# A nanobody meets a DUF2442 protein

We start with a nanobody of 115 residues, sitting against a bacterial DUF2442 domain-containing protein and touching it with both its CDR loops and its framework.

Here is the target: MDDVDLDVYPTDPVKVEAREGLSIWLEFADGASGRVDLSHLADVPIFSAWHKREFFESVHINDDFAIEWDEMLQLCPDSMYLRVTGKSAEEVFPRSKGAPVDA

And here is the starting nanobody: EVQLVESGGGLVQAGESLRLSCAASGSISEMSTVGWYRQPPGKQREGVAAILGYGRTRYAESVKGRFAISKANAKNTVYLQMNSLRPEDTAVYYCKVLRGYIAYWGQGTQVTVSS

Modelled complex:
């Protein structure tokens, strides 16, 4: 066991597996888990590599706990946690009410 | 498309500090992750530090306690404070942001630490 485990947050992904079609299975440190369907992105040209099964199956959690296929195609782990659990960002990641939303 | 420009690199002595800046052409409040990576001479690019979309930070074990990532949303700028620099920190440092499902990278800034 190494000291990196001391920085693991409950919402960190701990496992990702490619599943049938263009979906992935995710498990998080707090025990949440679920399937995420990415097939709606398959026709966008930058995601065309997902049609190669070997590439889609290469999905992994990198040293930054990001969910990635390569250095360009990645998923935000916090966004995936919210999608899997159905919780709101305010419920899981509280932040200041005064922060501006516009550009 | 997001354009990123890193600055603040240079040549320093071991034990000194540098602060890197990364100016983004878009609003960084819309980025789901912002971070710093580095490529040491003759090695693969490796992650250094990141701020996730809801404010959590991460650090590579080799820099934990010495480096600090931060951002200023009003300035669309990400920073990396690098303290207690070592010769093995010598690398080209790259800023990265994730918007949607696509990572965007800067062109890099050289940091050289001499003993």
């Amino acid at each position: 066991m190494d000291d990196v485990d001391l920085d693991v947050y409950p919402t960190d992904p701990v496992k990702v597996e490619a599943r049938e079609g263009l979906s992935i299975w995710l498990e998080f440190a707090d025990g949440a888990s679920g399937r995420v369907d990415l097939s709606h992105l398959a026709d966008v040209p930058i995601f065309s590599a997902w049609h190669k099964r070997e590439f889609f199956e290469s999905v992994h959690i990198n040293d930054d706990f990001a969910i990635e296929w390569d250095e360009m195609l990645q998923l935000c782990p916090d966004s995936m946690y919210l999608r899997v659990t159905g919780k709101s960002a305010e419920e899981v990641f509280p932040r200041s009410k005064g922060a501006p939303v516009d550009a | 498309e997001v354009q990123l420009v890193e600055s603040g690199g240079g040549l320093v002595q071991a034990g000194e500090s540098l602060r890197l800046s990364c100016a983004a052409s878009g609003s960084i409040s819309e980025m789901s992750t912002v971070g710093w990576y580095r490529q040491p001479p003759g090695k693969q690019r490796e992650g250094v530090a990141a701020i996730l979309g809801y404010g959590r930070t991460r650090y590579a074990e080799s820099v934990k306690g010495r480096f600090a990532i931060s951002k200023a949303n009003a300035k669309n700028t990400v920073y990396l404070q690098m303290n207690s620099l070592r010769p093995e920190d010598t690398a080209v440092y790259y800023c990265k942001v994730l918007r949607g499902y696509i990572a965007y990278w800067g062109q890099g800034t050289q940091v050289t630490v001499s003993s």

Numbering runs sequentially along each chain and follows no antibody scheme. In the nanobody's CDR2, Y54 lies against the target's D78, L82, A89 and F93, while R56 and R58 form salt bridges with target aspartates. In CDR3, Y101 and A103 make backbone hydrogen bonds with the target's Q74 and M72. From the framework, R45 and K64 pair with the target's E71 and D7.

These structures, and every effect on binding we discuss, come from a computer model's assessment of the interface, not from measurement. Each trial mutates the best design so far, which we call the template, and is compared with it.

## Trial 1: Y54F

Computed against the template, Y54F is flat for binding. Phenylalanine keeps this CDR2 position's contacts with the target's D78, L82, A89 and F93. That patch is largely hydrophobic, so the ring probably matters more than the hydroxyl. We keep the tyrosine.

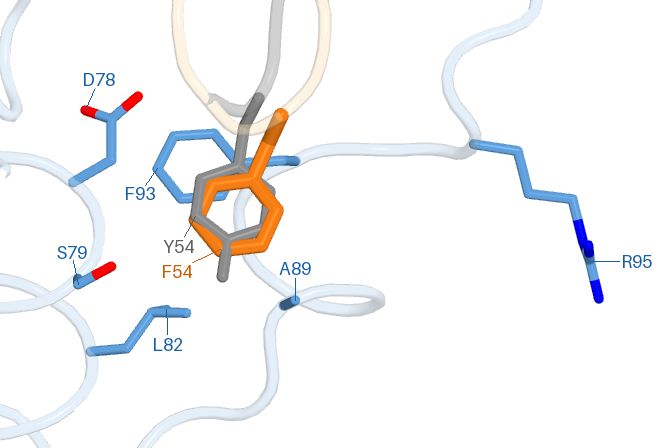
Y54F is shown with the old side chain in gray, the new one in orange, and target residues including D78, L82, A89 and F93 in blue. In every panel, a dashed line is a polar contact in that particular model; some don't hold up in repeat predictions, and the text doesn't count them.

## Trial 2: Y101H

For Y101H, in CDR3, the prediction is no difference. The smaller histidine loses the target's L41, but still meets F47 and L75 and keeps the backbone hydrogen bond to Q74. Reaching L41 appears dispensable, and the template stays.

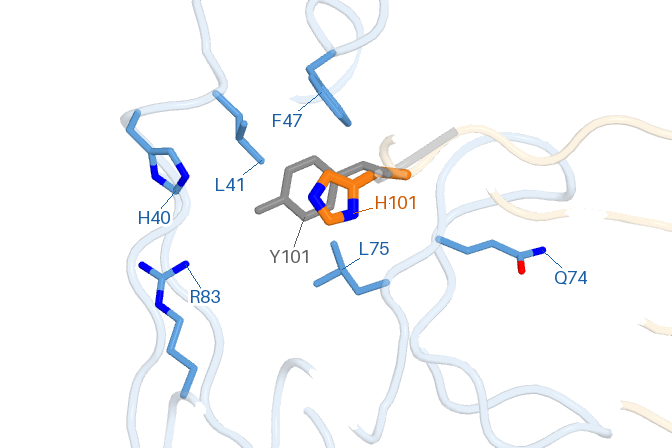
Y101H is shown with the target's L41, F47, Q74 and L75.

## Trial 3: I102F

Predicted binding by the I102F variant resembles that of the template. This CDR3 side chain moves from the target's I46 to its M72, with some rearrangement of CDR2 contacts. One hydrophobic partner for another looks like an even trade, and we keep isoleucine.

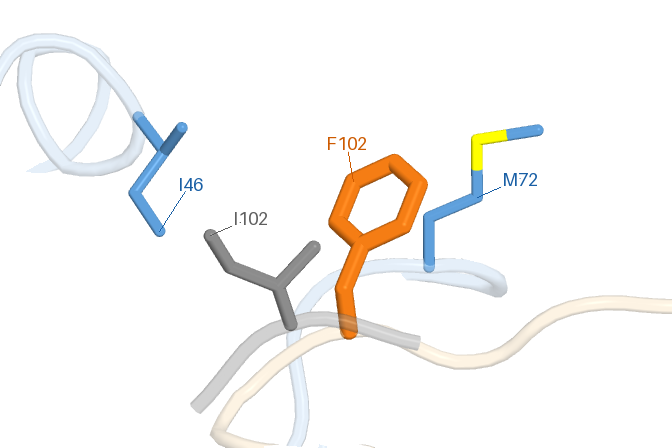
I102F appears beside the target's I46 and M72.

## Trial 4: R56Y

R56Y computes as negative for binding. In the template, this CDR2 arginine rests on the target's Y9 and forms salt bridges with D12 and D78. Tyrosine cannot supply that charge, which may contribute, but the variant has no dependable placement to inspect. We set it aside.

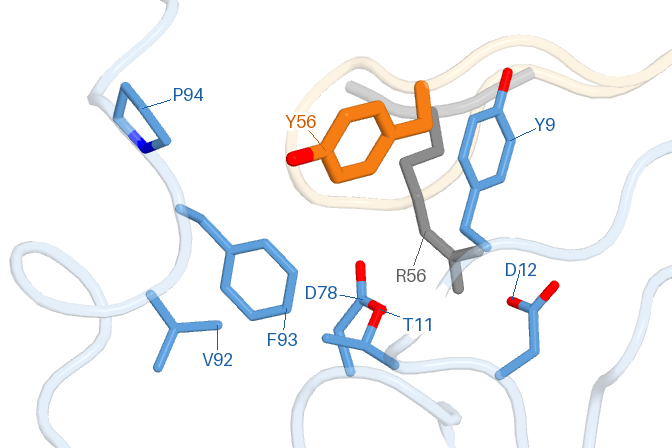
R56Y is drawn with the target's Y9, D12, D78 and F93.

## Trial 5: L52T

For L52T, the prediction is better binding. Leucine in CDR2 leans on the target's D78, whereas threonine only grazes it. The nanobody shifts, and its K96 gains a salt bridge with the target's D64. Perhaps a smaller, polar neighbor for D78 lets the whole interface settle. L52T joins the template.

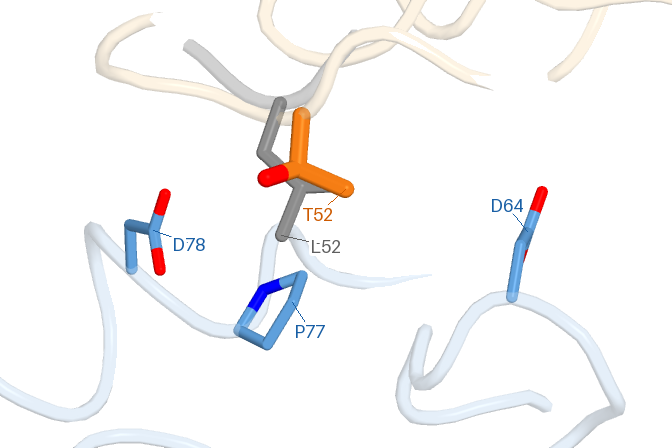
L52T is shown near the target's D64, P77 and D78.

## Trial 6: T57K

The T57K variant is expected to bind much like the new template. This CDR2 position hydrogen-bonds to the target's Y9 through its backbone, which lysine does too. A contact between the nanobody's I102 and the target's M72 drops out without evident cost. Threonine stays.

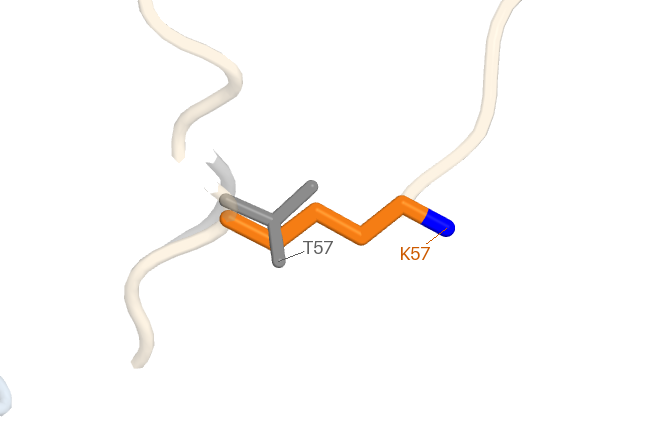
T57K is shown with no target residue close enough to draw.

## Trial 7: A103W

Computed against the template, A103W is strongly negative for binding. The CDR3 alanine nestles against the target's M72, their backbones hydrogen-bonded. With tryptophan, the model finds no reliable arrangement. So close an approach may leave little room for a large ring, though bulk need not be the whole story. We keep alanine.

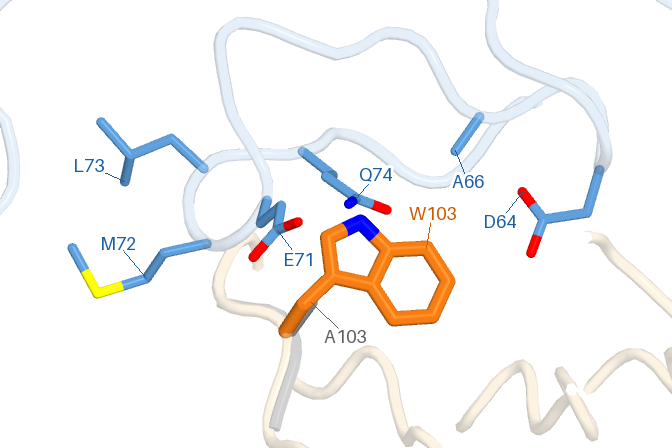
A103W is laid onto the template's pose, by the target's E71, M72, L73 and Q74.

## Trial 8: A103S

For A103S, the prediction is far worse binding. Serine adds only a hydroxyl, yet the close fit against the target's M72 gives way to an uncertain placement. Size alone hardly explains that, so we infer that the site favors something both small and nonpolar. The template stands.

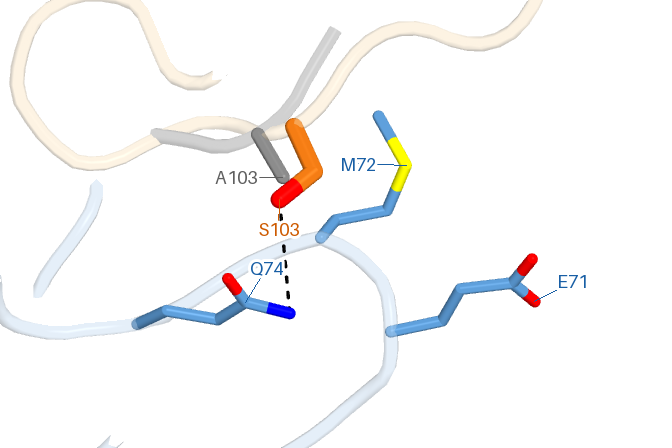
A103S appears with the target's E71, M72 and Q74.

## Trial 9: S32P and Y54E

Predicted binding with S32P and Y54E together falls far behind the template's. Beforehand, S32 in CDR1 touches the target's C76, and Y54 covers the target's D78, L82, A89 and F93. Afterward, no trustworthy complex emerges. Proline may distort the loop, and glutamate seems ill suited to a hydrophobic patch beside an aspartate, but we cannot divide the blame. Neither is kept.

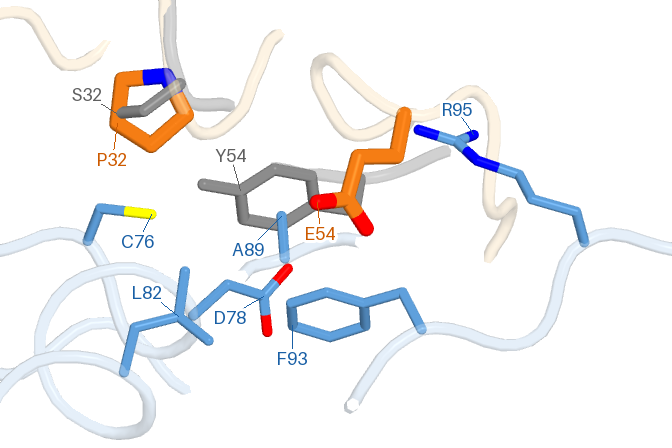
S32P and Y54E are laid onto the template's pose, near the target's C76, D78, L82 and F93.

## Trial 10: T33N

T33N computes as flat for binding. Threonine in CDR1 only brushes the target's D64, while asparagine hydrogen-bonds to that residue's backbone and touches P77. Elsewhere, the nanobody's I102 loses the target's M72. A new hydrogen bond replaces bonds to water, which may be why it brings no net gain. We leave it out.

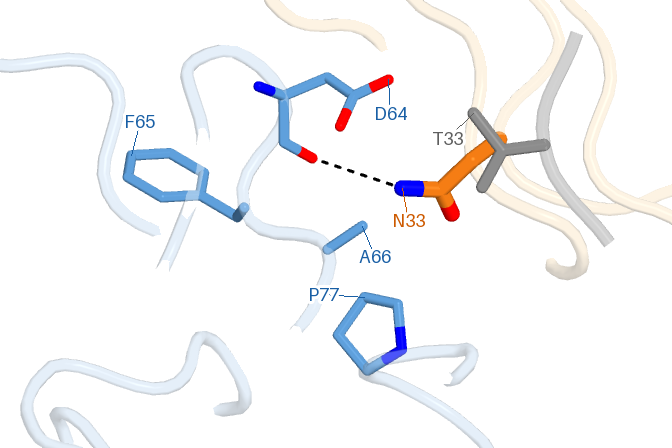
T33N is drawn with the target's D64, F65, A66 and P77.

## Trial 11: K96N

For K96N, the computed verdict is far worse binding. This lysine, at the base of CDR3, forms a salt bridge with the target's D64 and a hydrogen bond with its Q74. The variant cannot be placed with confidence, plausibly because asparagine lacks both the charge and the reach. Lysine stays.

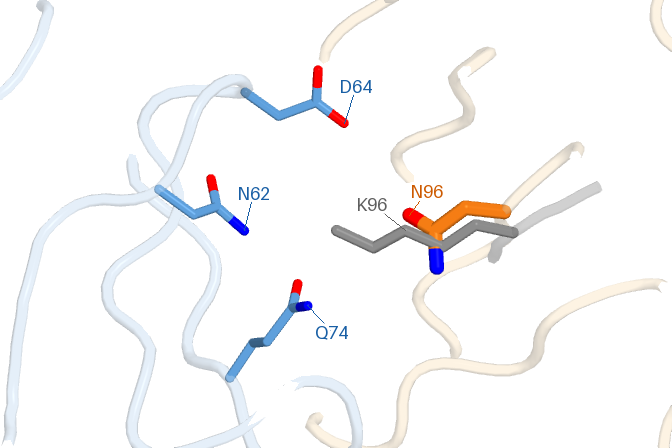
K96N is shown with the target's N62, D64 and Q74.

## Trial 12: A103K

Modelled binding by the A103K variant trails the template's by a wide margin. Alanine's snug contact with the target's M72 again gives way to an unresolved complex. Lysine might seem attractive near the target's acidic E71, but it is neither small nor nonpolar, so the result fits our earlier inference. We discard it.

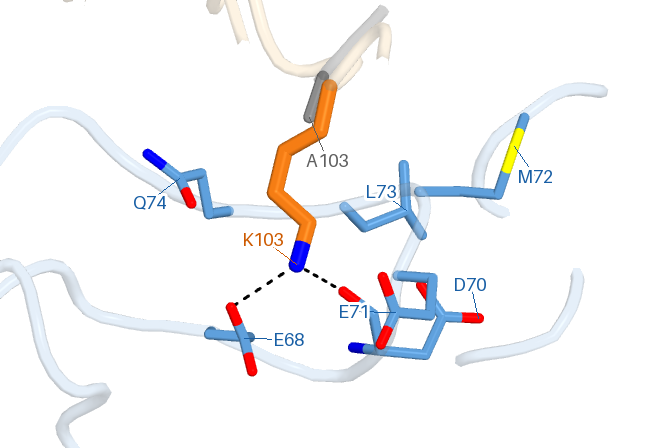
A103K appears near the target's E68, D70, E71 and M72.

## Trial 13: R56D

Computed against the template, R56D is negative for binding. In the current template, arginine lies against the target's Y9 and F93 and hydrogen-bonds to T11. Aspartate keeps only Y9, and the nanobody shifts. It is probably too short to span this site, and its charge may be unwelcome on an acidic surface. The template is unchanged.

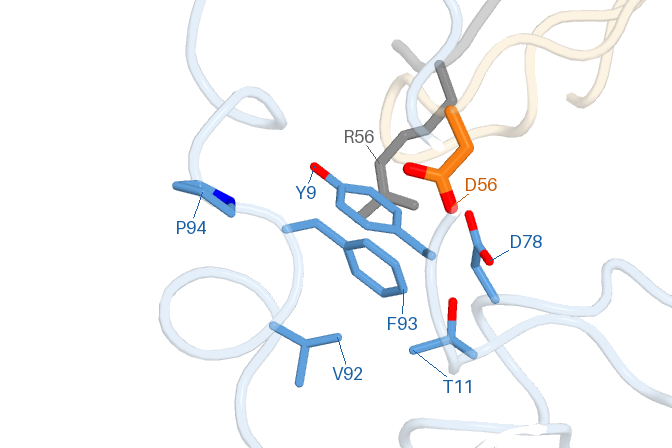
R56D is drawn with the target's Y9, T11, D78 and F93.

## Trial 14: K96Y

For K96Y, the prediction is far worse binding. Where lysine links the target's D64 and Q74, tyrosine leaves us without a credible structure. A large neutral residue now fares as poorly as a small one, which points toward the positive charge as the important feature. We retain lysine.

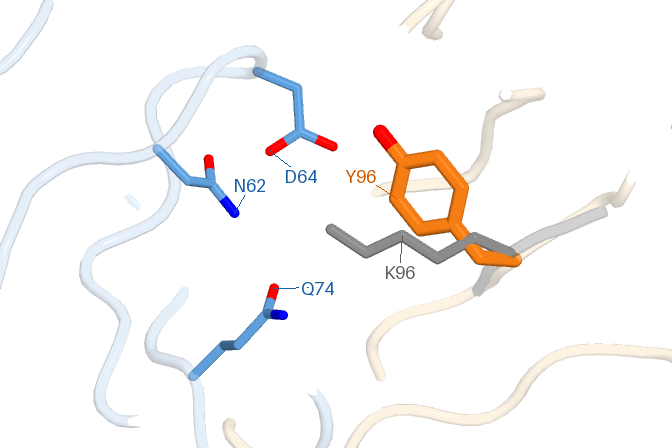
K96Y is laid onto the template's pose, beside the target's N62, D64 and Q74.

## Trial 15: G53E

Predicted binding by the G53E variant surpasses that of the template. Glycine in CDR2 scarcely reaches the target's D78. Glutamate lies against the target's C76 and D78, and hydrogen-bonds to the backbone of D78 and S79 and to the S79 side chain.

Those bonds apparently outweigh both the like charge on D78 and the loss of contact between the nanobody's S32 and the target's C76. Even an acidic surface can offer hydrogen-bond donors to a carboxylate. We carry G53E forward with L52T.

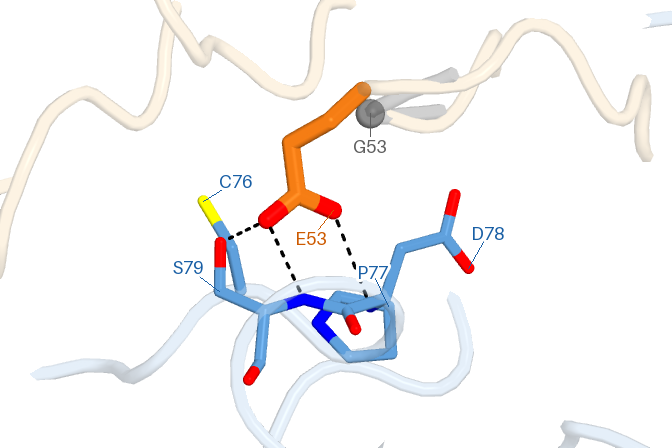
G53E is shown with the target's C76, P77, D78 and S79.

## Trial 16: T33L and R56L

Together, T33L and R56L compute as positive for binding. In CDR1, threonine's glancing contacts with the target's D64, C76 and P77 become firmer packing of leucine against D64. In CDR2, position 56 gives up its hydrogen bond to the target's T11 and its salt bridges with D12 and D78, keeping Y9 and adding F93. Leucine suits those aromatic partners.

Meanwhile, the nanobody's S32 takes the target's C76 back from E53, and E53 loses both its backbone bond and its close charge encounter with the target's D78. We cannot credit either mutation alone, and both enter the template.

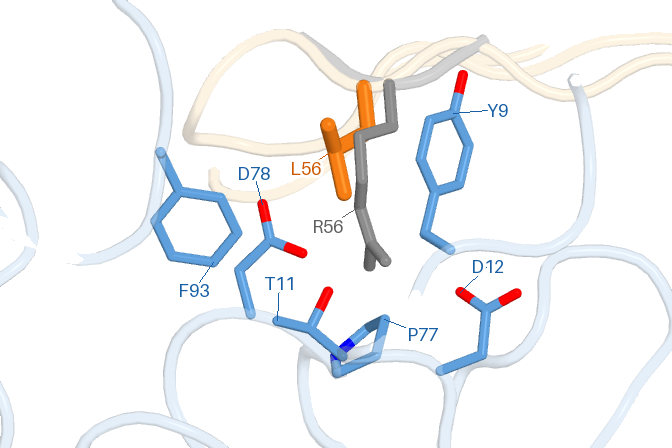
R56L appears with the target's Y9, T11, D12, D78 and F93.

## Trial 17: I51Y

For I51Y, the prediction is better binding. Isoleucine at this CDR2 position has no consistent contact with the target. Tyrosine reaches the target's C-terminal tail, hydrogen-bonding to the backbone of K97 and G98 and resting against G98 and A99. A long ring with a polar tip seems to extend the interface. The nanobody's R58 also gains a salt bridge with the target's D78, and its L98 meets the target's L75. We adopt I51Y.

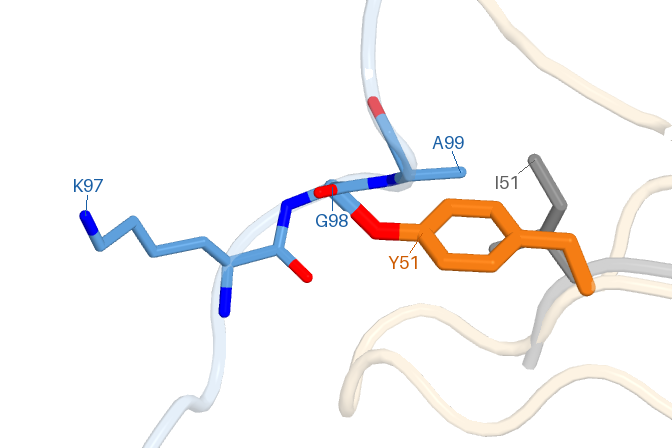
I51Y is drawn with the target's K97, G98 and A99.

## Trial 18: L98M

Predicted binding by the L98M variant falls far short of the template's. Yet methionine, like the CDR3 leucine it replaces, contacts the target's Q74, L75 and C76. Elsewhere, the nanobody's Y37 loses the target's D63, and its R58 loses the salt bridge to the target's D78. These changes do not readily explain so large a drop. Leucine stays.

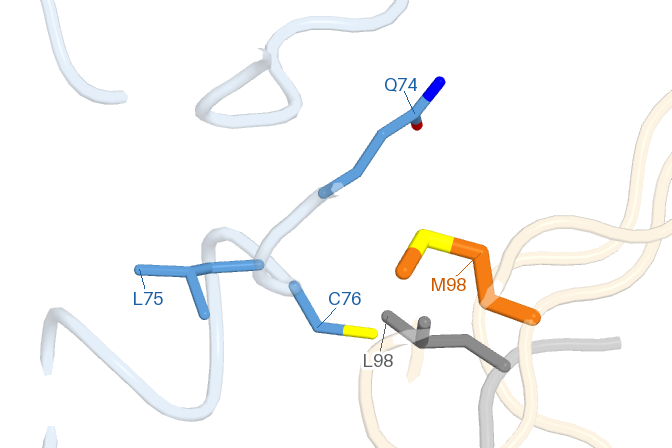
L98M is shown against the target's Q74, L75 and C76.

## Trial 19: Y54P

Computed against the template, Y54P is strongly negative for binding. Proline touches the target's C76 and D78 but abandons L82, A89 and F93. Other contacts reshuffle: the nanobody's Y51 gains the target's P100, for instance, while links to the target's D63 and the salt bridge to its D78 disappear. Since phenylalanine is tolerated here, the missing aromatic ring is a likely cause, perhaps along with proline's rigid backbone. We keep tyrosine.

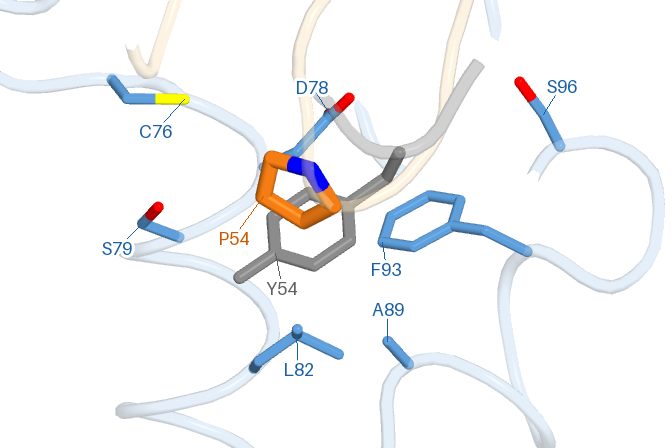
Y54P appears with the target's C76, D78, L82, A89 and F93.

## T33L, I51Y, L52T, G53E and R56L together

The best design overall carries these five mutations. It is predicted to bind far better than the starting nanobody, and its interface is modelled with confidence.

Here is its sequence: EVQLVESGGGLVQAGESLRLSCAASGSISEMSLVGWYRQPPGKQREGVAAYTEYGLTRYAESVKGRFAISKANAKNTVYLQMNSLRPEDTAVYYCKVLRGYIAYWGQGTQVTVSS

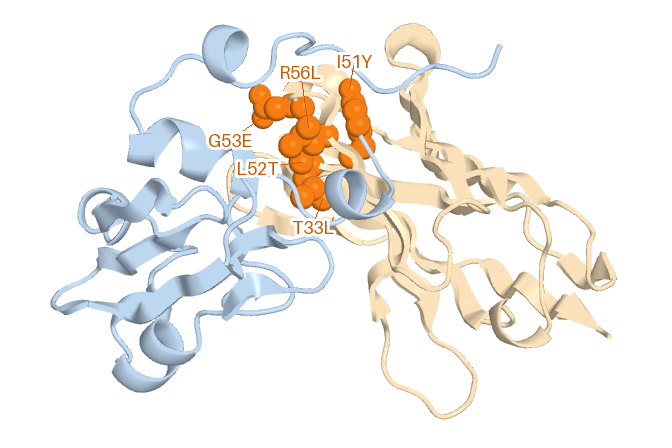
The whole final complex shows the target in pale blue and the nanobody in pale orange, with the side chains that differ from the start as orange spheres.

So what does this target want from a binder? In CDR3, the predictions favor a close fit along the target's M72 to C76: a positive lysine at 96 for the target's D64 and Q74, leucine at 98, and alanine at 103 where the backbones pair. Nanobody positions 101 and 102 are more forgiving, accepting histidine and phenylalanine respectively.

In CDR2, they favor tyrosine at 51 to reach the target's tail, a small polar threonine at 52, a hydrogen-bond-accepting glutamate at 53, and an aromatic ring at 54 over the target's L82, A89 and F93. Leucine at 56 is favored together with leucine at 33 in CDR1. Around these, the nanobody's R19, R45, R58 and K64 pair with target acids in the model, though no trial tests them.

The predictions argue against a bulky or polar residue at 103, a neutral one at 96, methionine at 98, losing the aromatic ring at 54, and tyrosine or aspartate at 56. Acidic as this target is, they favor positive charge at particular sites, with well-fitted nonpolar side chains and backbone hydrogen bonds in between.